# Shaping a nanobody against SdhE

A phenylalanine near the end of the target chain offers a binder a broad aromatic face. It belongs to the FAD assembly factor SdhE from an Oceanospirillaceae bacterium.

Target: MGDGKVLSATELKRQIWHSRRGMLELDVLLEPFARNELANLAGHEQQVYIRLLAHQDPDIFAWLMGNAKCPDQDLASMVERIQHYAASGFST

Starting nanobody: QVQLVESGGGLVQPGGSLRLSCVASGFTLSPYDIVISGWFRQAPGKEREGLSRILETANDVTSYSDSVKGRFTISRDNAKNTVYLQMNSLKPEDTAVYYCARLVLESGSRELKEYWGQGTQVTVSS

Structure prediction before any mutation:
Amino acid sequence: MGDGKVLSATELKRQIWHSRRGMLELDVLLEPFARNELANLAGHEQQVYIRLLAHQDPDIFAWLMGNAKCPDQDLASMVERIQHYAASGFST
Amino acid sequence: QVQLVESGGGLVQPGGSLRLSCVASGFTLSPYDIVISGWFRQAPGKEREGLSRILETANDVTSYSDSVKGRFTISRDNAKNTVYLQMNSLKPEDTAVYYCARLVLESGSRELKEYWGQGTQVTVSS
């Protein structure tokens, strides 16, 4: 129940590529997370990330900035992971 | 112009507390800018260490290094353009110059800008 099938290396590369949205504000939040954290998540959490990427860029950005309500609890938890990574992952 | 100014440093006994303030001035920010504020420290002969950061969202998202988690708390007061570091249970190992920093990505910009304060000395000594 806690572990789904994890993404293969090829699938991870695909999702990292999909994390580049062409909106720089969103790319700065999503791509580093995908490169550095996505592989470390359980398979079901990886599927939540893939589902997050299926939404429109303005919606994803609004959720990440706390300006709109996420549609469900799994997406809200994923948004929190990405926010915390951004808060912890910027280099000095 | 654009400036970060720390205050609140000083001499304190082990087990004591201090609150550092970082007042920001001269920034013109929009709701679409990505802003991360943080506290760092550097002891003589050591590399600069990141202590705590805050991603400035509507709900503020914070992170802490393991060395200070549970003892230090970052917060901000947006109306005063100020970020705080509450430091409790201070140890001699916390002796350092403490710096605040702000990372800003302006909407539409390709440049992540980094701003630093001048630092405030904290000394923990019996």
């Amino acid at each position: 129940m806690g572990d789904g099938k994890v993404l293969s290396a090829t699938e991870l590369k695909r999702q990292i590529w999909h994390s580049r949205r062409g909106m720089l504000e969103l790319d700065v939040l999503l791509e580093p997370f995908a490169r550095n954290e996505l592989a470390n998540l359980a398979g079901h959490e990886q599927q939540v990330y893939i589902r997050l990427l299926a939404h429109q860029d303005p919606d994803i950005f609004a959720w990440l900035m706390g300006n709109a309500k996420c549609p469900d609890q799994d997406l809200a938890s994923m948004v929190e992971r990405i926010q915390h990574y951004a808060a912890s992952g910027f280099s000095t | 112009q654009v400036q970060l100014v720390e205050s609140g440093g000083g001499l304190v006994q082990p087990g004591g507390s201090l609150r550092l303030s970082c007042v920001a001035s001269g920034f013109t920010l929009s709701p679409y800018d990505i802003v991360i504020s943080g506290w760092f420290r550097q002891a003589p002969g050591k590399e600069r260490e990141g202590l705590s950061r805050i991603l400035e969202t509507a709900n503020d998202v914070t992170s802490y290094s393991d060395s200070v988690k549970g003892r230090f708390t970052i917060s901000r007061d947006n109306a005063k353009n100020t970020v705080y570091l509450q430091m409790n249970s201070l140890k001699p190992e916390d002796t350092a110059v403490y710096y605040c920093a702000r990372l800003v990505l302006e909407s539409g910009s390709r440049e992540l800008k980094e701003y630093w304060g001048q630092g405030t000395q904290v000394t923990v000594s019996s």

All structures and outcomes here are predicted rather than measured, and real binding may differ. Numbering runs sequentially along each chain, without an antibody scheme.

Initially, the binder's CDR1 loop reaches target Phe61 and Phe90, CDR2 meets target Met65, Gln83 and Ala87, and CDR3 covers target Leu24, Glu25 and Val28. Each candidate swaps binder residues in the reference, the best design so far; only improvements carry forward.

## Leu112 to Trp

Leu112, in CDR3, has no steady target contact. How does this swap change predicted affinity?

Result: Predicted affinity rises, and this becomes the reference. Trp112 rests on target Val28, while binder Arg110 gains a salt bridge to target Asp27. The large ring probably spans a gap leucine cannot.

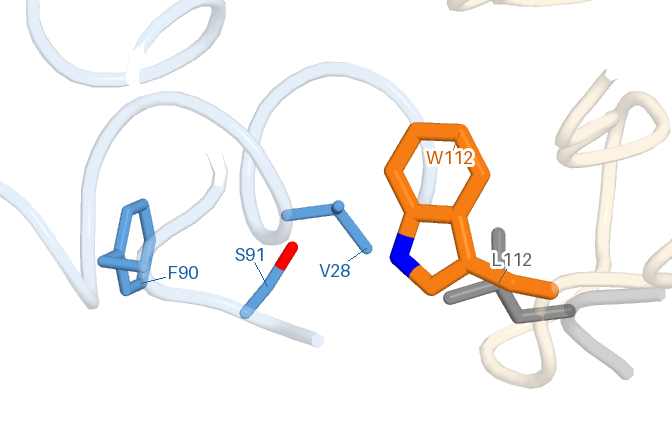
Leu112 to Trp, old side chain gray and new orange, with target Val28, Phe90 and Ser91 in blue. Each close-up shows one of several predicted models, with close polar atoms joined by dashes; the discussion ignores those that don't recur across predictions.

## Ser109 to Gln, Trp112 to Asn

Ser109 grazes target Leu24 and Val28; Trp112 leans on that valine. Is this pair deleterious to binding?

Result: Yes, it is predicted to be deleterious. Gln109 only brushes target Leu24, and Asn112 holds nothing steadily. The missing ring is the likelier cause, though neither swap is isolated.

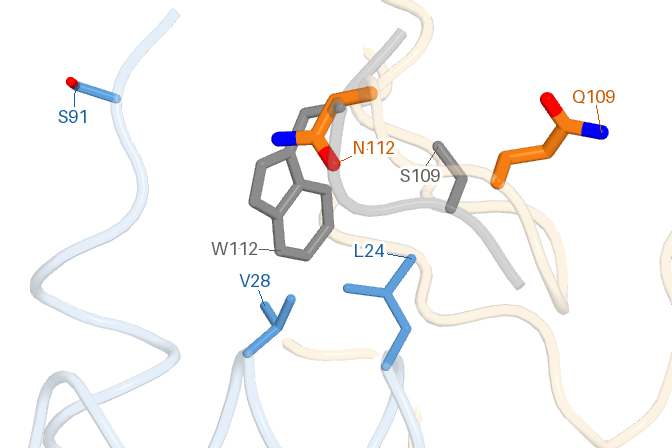
Trp112 to Asn and Ser109 to Gln, with target Leu24, Val28 and Ser91.

## Pro31 to Arg, Thr62 to Ser

Pro31 just reaches target Phe61, and Thr62 skims target His84. How do these swaps alter the interaction?

Result: The modelled interaction is essentially unaltered. Both contacts stay faint, suggesting peripheral positions.

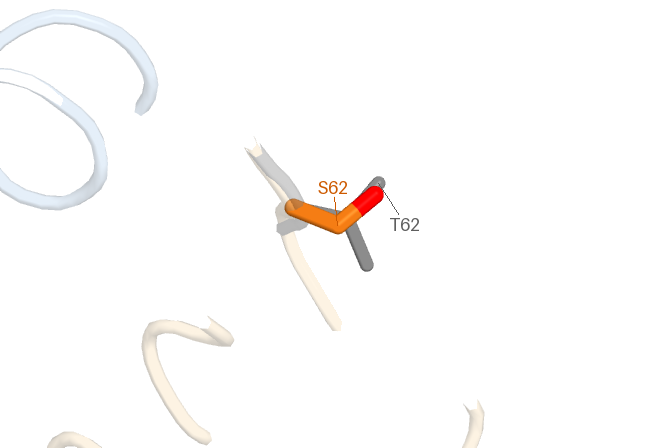
Thr62 to Ser, with no target residue close enough to draw.

## Leu55 to Tyr, Leu105 to Lys

Leu55, in CDR2, lies against target Gln83 and Ala87; Leu105, in CDR3, meets target Val28. Does the binder become less sticky?

Result: Yes, far less sticky in the prediction. No reliable bound arrangement emerges, so contacts cannot apportion blame.

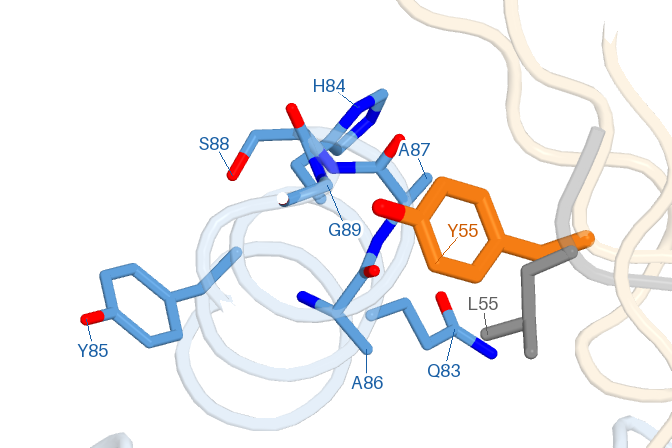
Leu55 to Tyr, overlaid on the earlier pose, with target Gln83 through Gly89.

## Tyr32 to Asn, Arg53 to Thr

Tyr32, in CDR1, touches target Phe61; Arg53, in CDR2, touches target Ala87. What's the likely effect?

Result: Likely a gain in predicted binding, and both swaps enter the reference. Asn32 keeps its contact. Thr53 hydrogen-bonds to target Ala87's backbone and nestles against target Phe90 and Ser91. A short hydroxyl side chain plausibly suits this helix, but the credit belongs to the pair.

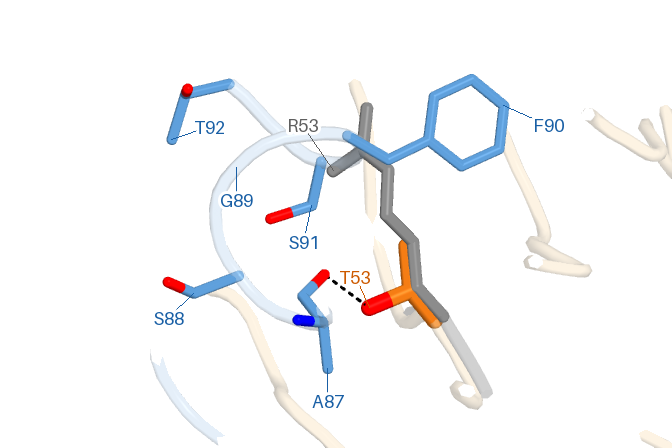
Arg53 to Thr, with target Ala87 through Thr92.

## Ser109 to Arg

Ser109, in CDR3, brushes target Leu24. Gain, loss or no change?

Result: No real change is predicted. Arginine makes the same glancing contact and finds no charged partner.

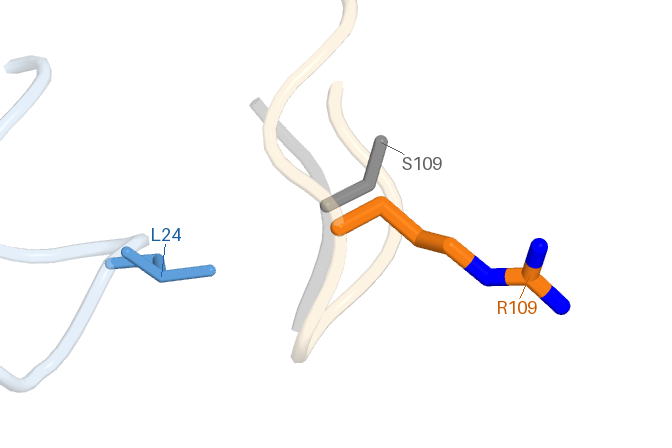
Ser109 to Arg, with target Leu24.

## Ser107 to Gly

Ser107, in CDR3, hydrogen-bonds to target Glu25. What happens to predicted affinity?

Result: Predicted affinity holds about steady. Glycine loses the bond, perhaps tolerably because binder Gly108's backbone also engages that glutamate.

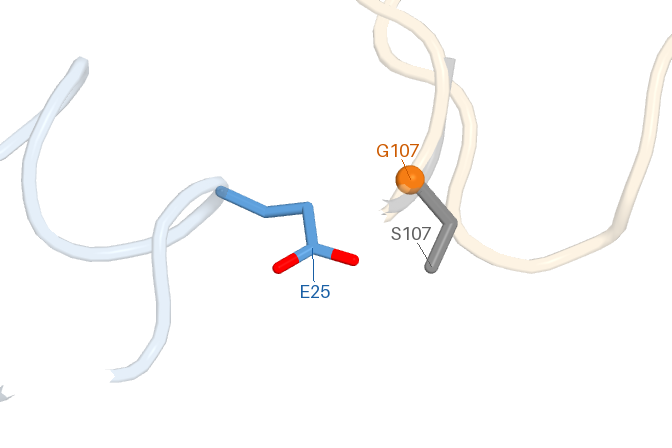
Ser107 to Gly, with target Glu25.

## Thr53 to Arg, Trp112 to Leu

Thr53 engages target Ala87, Phe90 and Ser91; Trp112 covers target Val28. Is restoring the original residues deleterious?

Result: Yes, strongly so in the model. Leu112 loses contact, and Arg53 bonds to the target backbone at Phe90 instead of Ala87. Binder Phe40 and Ala101 leave target Phe90, so packing probably suffers on two fronts.

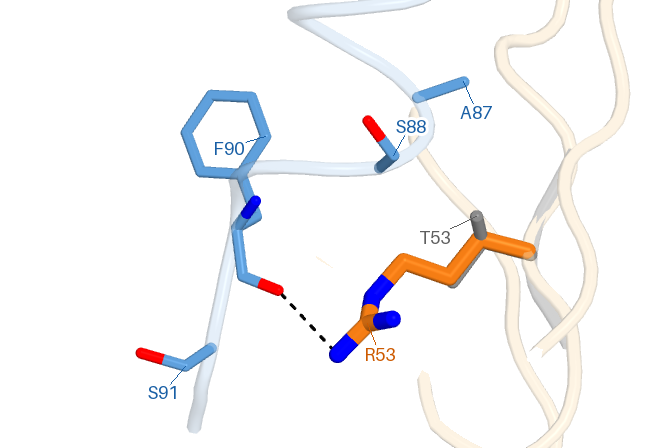
Thr53 to Arg, with target Ala87, Ser88, Phe90 and Ser91.

## Ser109 to Ile, Arg110 to Asp

Ser109 skims target Leu24; Arg110 rests on it, near the like-charged target Arg20. How is the interaction altered?

Result: The computed interaction hardly changes. Both contacts persist, and binder Leu105 also reaches target Leu24. Removing the charge repulsion brings no evident net benefit.

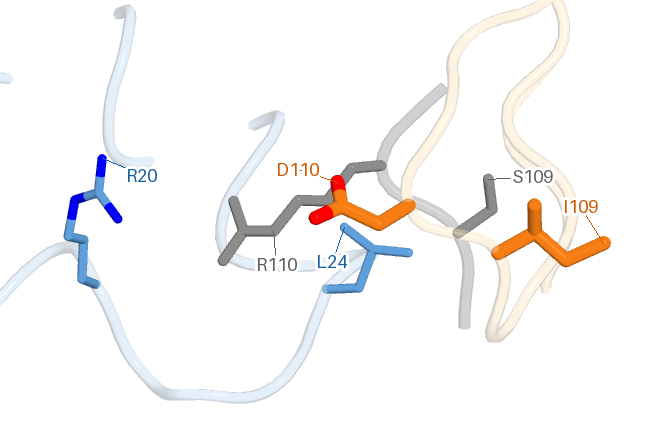
Arg110 to Asp and Ser109 to Ile, with target Arg20 and Leu24.

## Leu55 to Tyr

Leu55 sits against target Gln83 and Ala87. With this swap alone, is the binder less sticky?

Result: Yes, it is predicted to be far less sticky. Tyr55 hydrogen-bonds to target Gln83's backbone, but binder Ile34 leaves target Glu25 and Phe61, and binder Thr53 loses its backbone bond. The ring seems to pry other contacts apart.

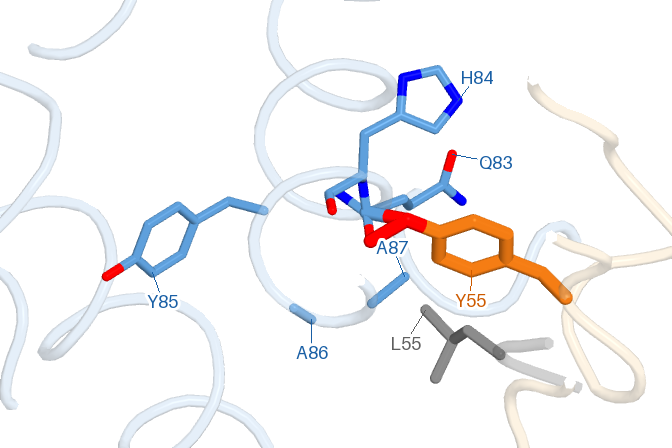
Leu55 to Tyr, with target Gln83 through Ala87.

## Ala58 to Ser, Ser107 to Ile

Ala58, in CDR2, pairs backbones with target Met65 and touches target Gly66; Ser107 bonds to target Glu25. What effect is likely?

Result: Likely a loss in predicted binding. Ser58 adds a bond to target Gly66's backbone, but Ile107 merely touches target Glu25, and binder Gly108's bond there disappears too. Depriving that carboxylate of both partners may be the cost.

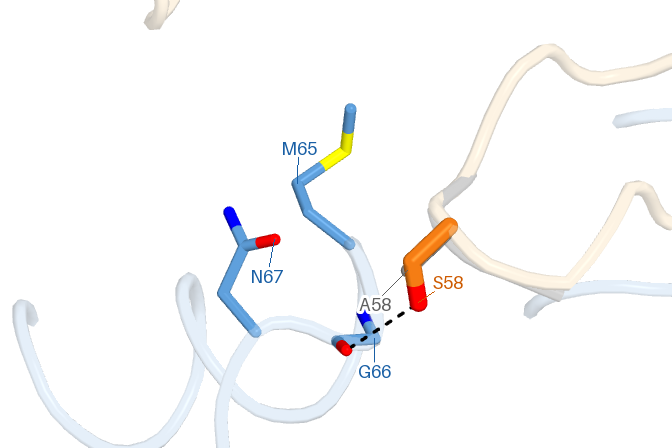
Ala58 to Ser, with target Met65, Gly66 and Asn67.

## Ala101 to Trp, Arg110 to Val

In CDR3, Ala101 meets target Phe90 and Arg110 meets target Leu24. Gain, loss or no change?

Result: A predicted loss. Both contacts survive, but at target Phe90 binder Phe40 drops away as binder Trp112 arrives. Crowding is a possible explanation.

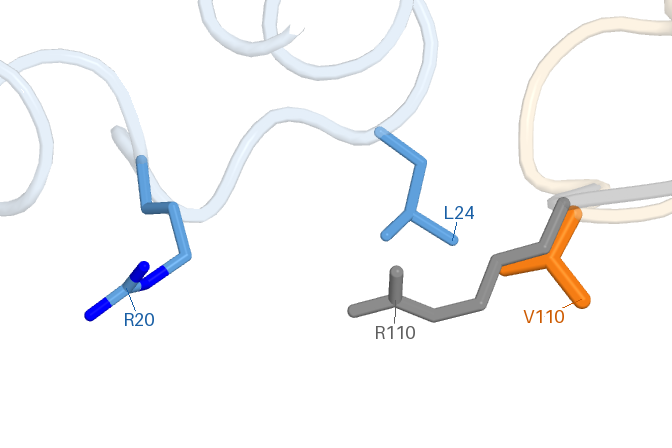
Arg110 to Val, with target Arg20 and Leu24.

## Gly38 to Trp, Ser109 to Leu

Gly38, in CDR1, scarcely reaches target Phe90; Ser109 grazes target Leu24. How does predicted affinity respond?

Result: Predicted affinity falls sharply. Trp38 presses on target Phe90 while binder Phe40 and Ala101 lose it. Leu109 remains marginal, so the new ring's bulk is the main suspect.

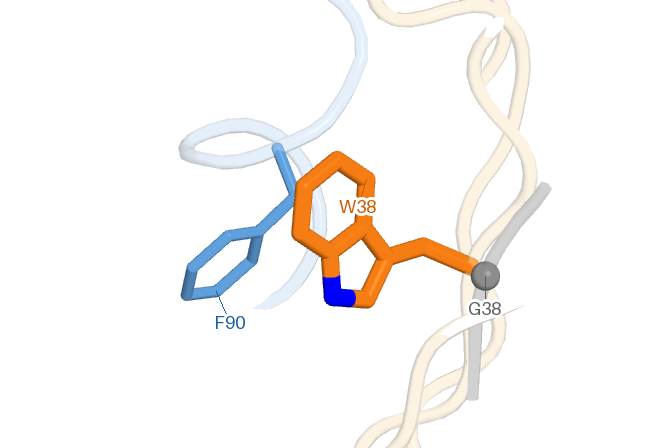
Gly38 to Trp, with target Phe90.

## Asn32 to Arg

Asn32 lies against target Phe61. Is arginine deleterious here?

Result: No, it is predicted to be about neutral. Arg32 keeps that contact and adds a salt bridge to target Glu25, whose benefit may be spent shedding water.

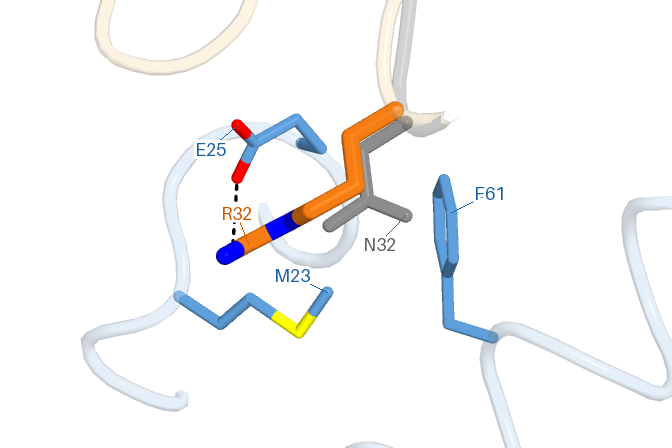
Asn32 to Arg, with target Met23, Glu25 and Phe61.

## Leu105 to Val

Leu105 touches target Val28. How does shortening it alter the interaction?

Result: The modelled interaction is greatly enhanced, giving a new reference. Val105 meets both target Glu25 and Val28. Binder Ser109 pairs backbones with target Glu25, binder Ser63 bonds to target Ser91, and binder Trp112 replaces Ala101 against target Phe90. The smaller side chain apparently lets CDR3 settle closer.

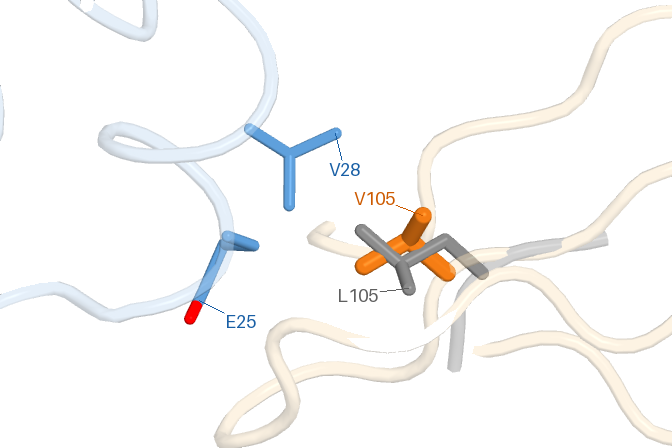
Leu105 to Val, with target Glu25 and Val28.

## Ser109 to Ile, Arg110 to Trp

Ser109 now bonds to target Glu25's backbone; Arg110 lies across target Leu24 and Val28 and salt-bridges target Asp27. Does the binder become less sticky?

Result: Yes, much less sticky by prediction. Both replacements only graze target Leu24, losing the bond and the bridge. These once-tolerant positions seem to matter in the resettled loop.

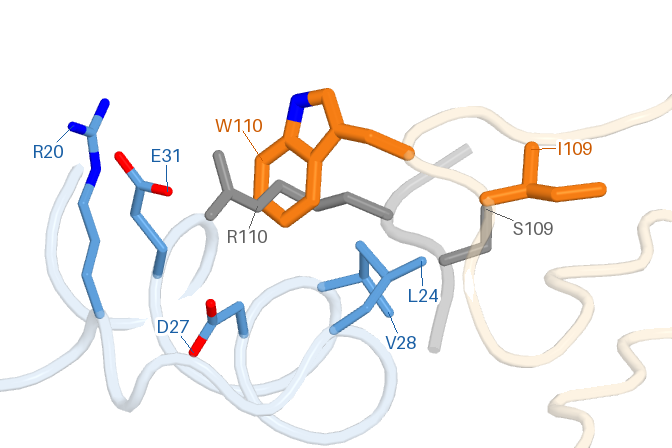
Arg110 to Trp and Ser109 to Ile, with target Arg20, Leu24, Asp27 and Val28.

## Thr57 to Ile

Thr57, in CDR2, rests on target Met65. What's the likely effect?

Result: Likely no real change in predicted binding. Ile57 additionally reaches target Gln83, a contact that apparently adds little.

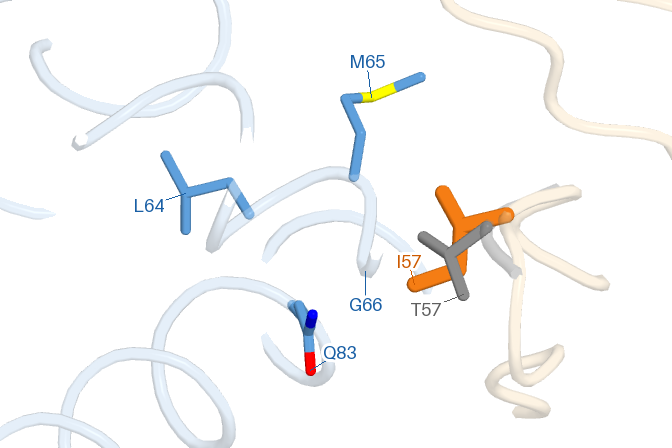
Thr57 to Ile, with target Leu64, Met65, Gly66 and Gln83.

## Thr53 to Phe, Thr57 to Met

Thr53 holds target Ala87, Phe90 and Ser91; Thr57 touches target Met65. Gain, loss or no change?

Result: A large predicted loss. The binder docks differently, with Phe53 on target Leu24 and Glu25, and Met57 skimming the helix around target Ala87. The phenyl ring probably cannot fit threonine's place, though two swaps are involved.

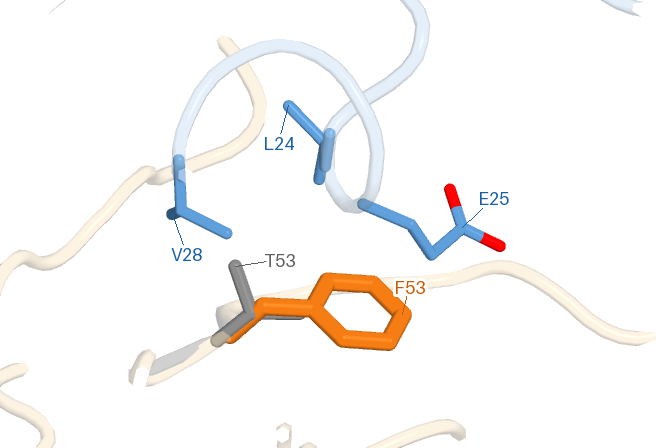
Thr53 to Phe, with the old binder overlaid on the new pose beside target Leu24, Glu25 and Val28.

## Ile34 to Phe

Ile34, in CDR1, fits among target Glu25, Leu29 and Phe61. What becomes of predicted affinity?

Result: Predicted affinity falls. Phe34 trades target Phe61 for Val28, and binder Ser63 and Ser109 lose their hydrogen bonds, suggesting that the ring shifts the fit.

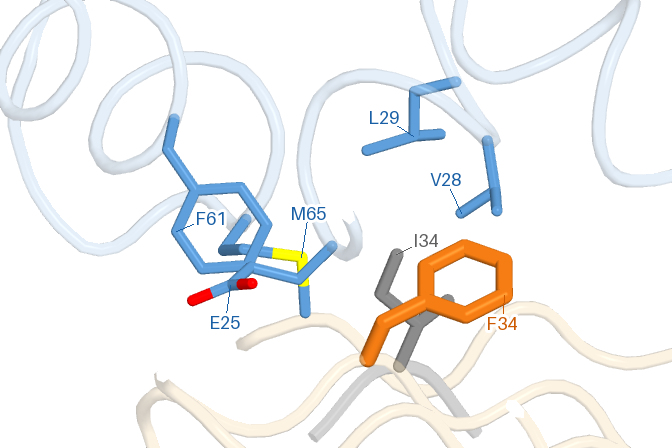
Ile34 to Phe, with target Glu25, Val28, Leu29 and Phe61.

## What SdhE wants from a binder

The best design combines Tyr32 to Asn, Arg53 to Thr, Leu105 to Val and Leu112 to Trp. It is predicted to bind far better than the start, with a confidently modelled interface.

Final nanobody: QVQLVESGGGLVQPGGSLRLSCVASGFTLSPNDIVISGWFRQAPGKEREGLSTILETANDVTSYSDSVKGRFTISRDNAKNTVYLQMNSLKPEDTAVYYCARLVVESGSREWKEYWGQGTQVTVSS

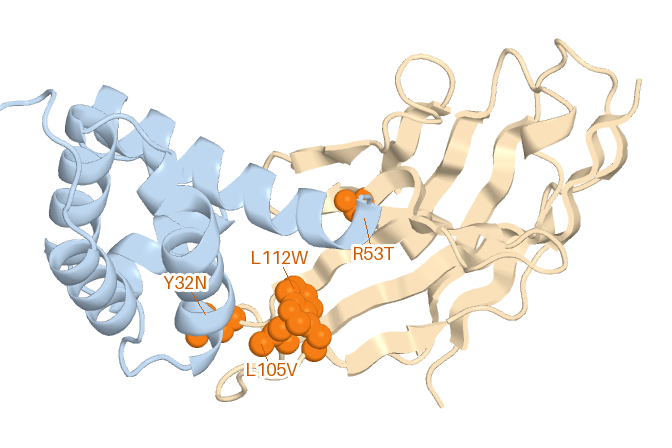
The final complex, target pale blue and binder pale orange, with changed side chains as orange spheres.

The predictions favor hydrophobic side chains sized to their space: compact valine at binder position 105 against target Glu25 and Val28, and tryptophan at 112 spanning target Val28 and Phe90. They also favor keeping binder Ile34 and Leu55 aliphatic. Paired swaps support, less directly, binder Thr53 bonding to target Ala87, and binder Ser109 and Arg110 engaging target Glu25 and Asp27.

Binder positions 31, 32, 57 and 62 appear more forgiving. The predictions discourage aromatic bulk at 34 and 55, and probably at 38, 53 and 101 around target Phe90. An extra hydrogen bond or salt bridge is no guarantee of better predicted binding, especially when established contacts give way.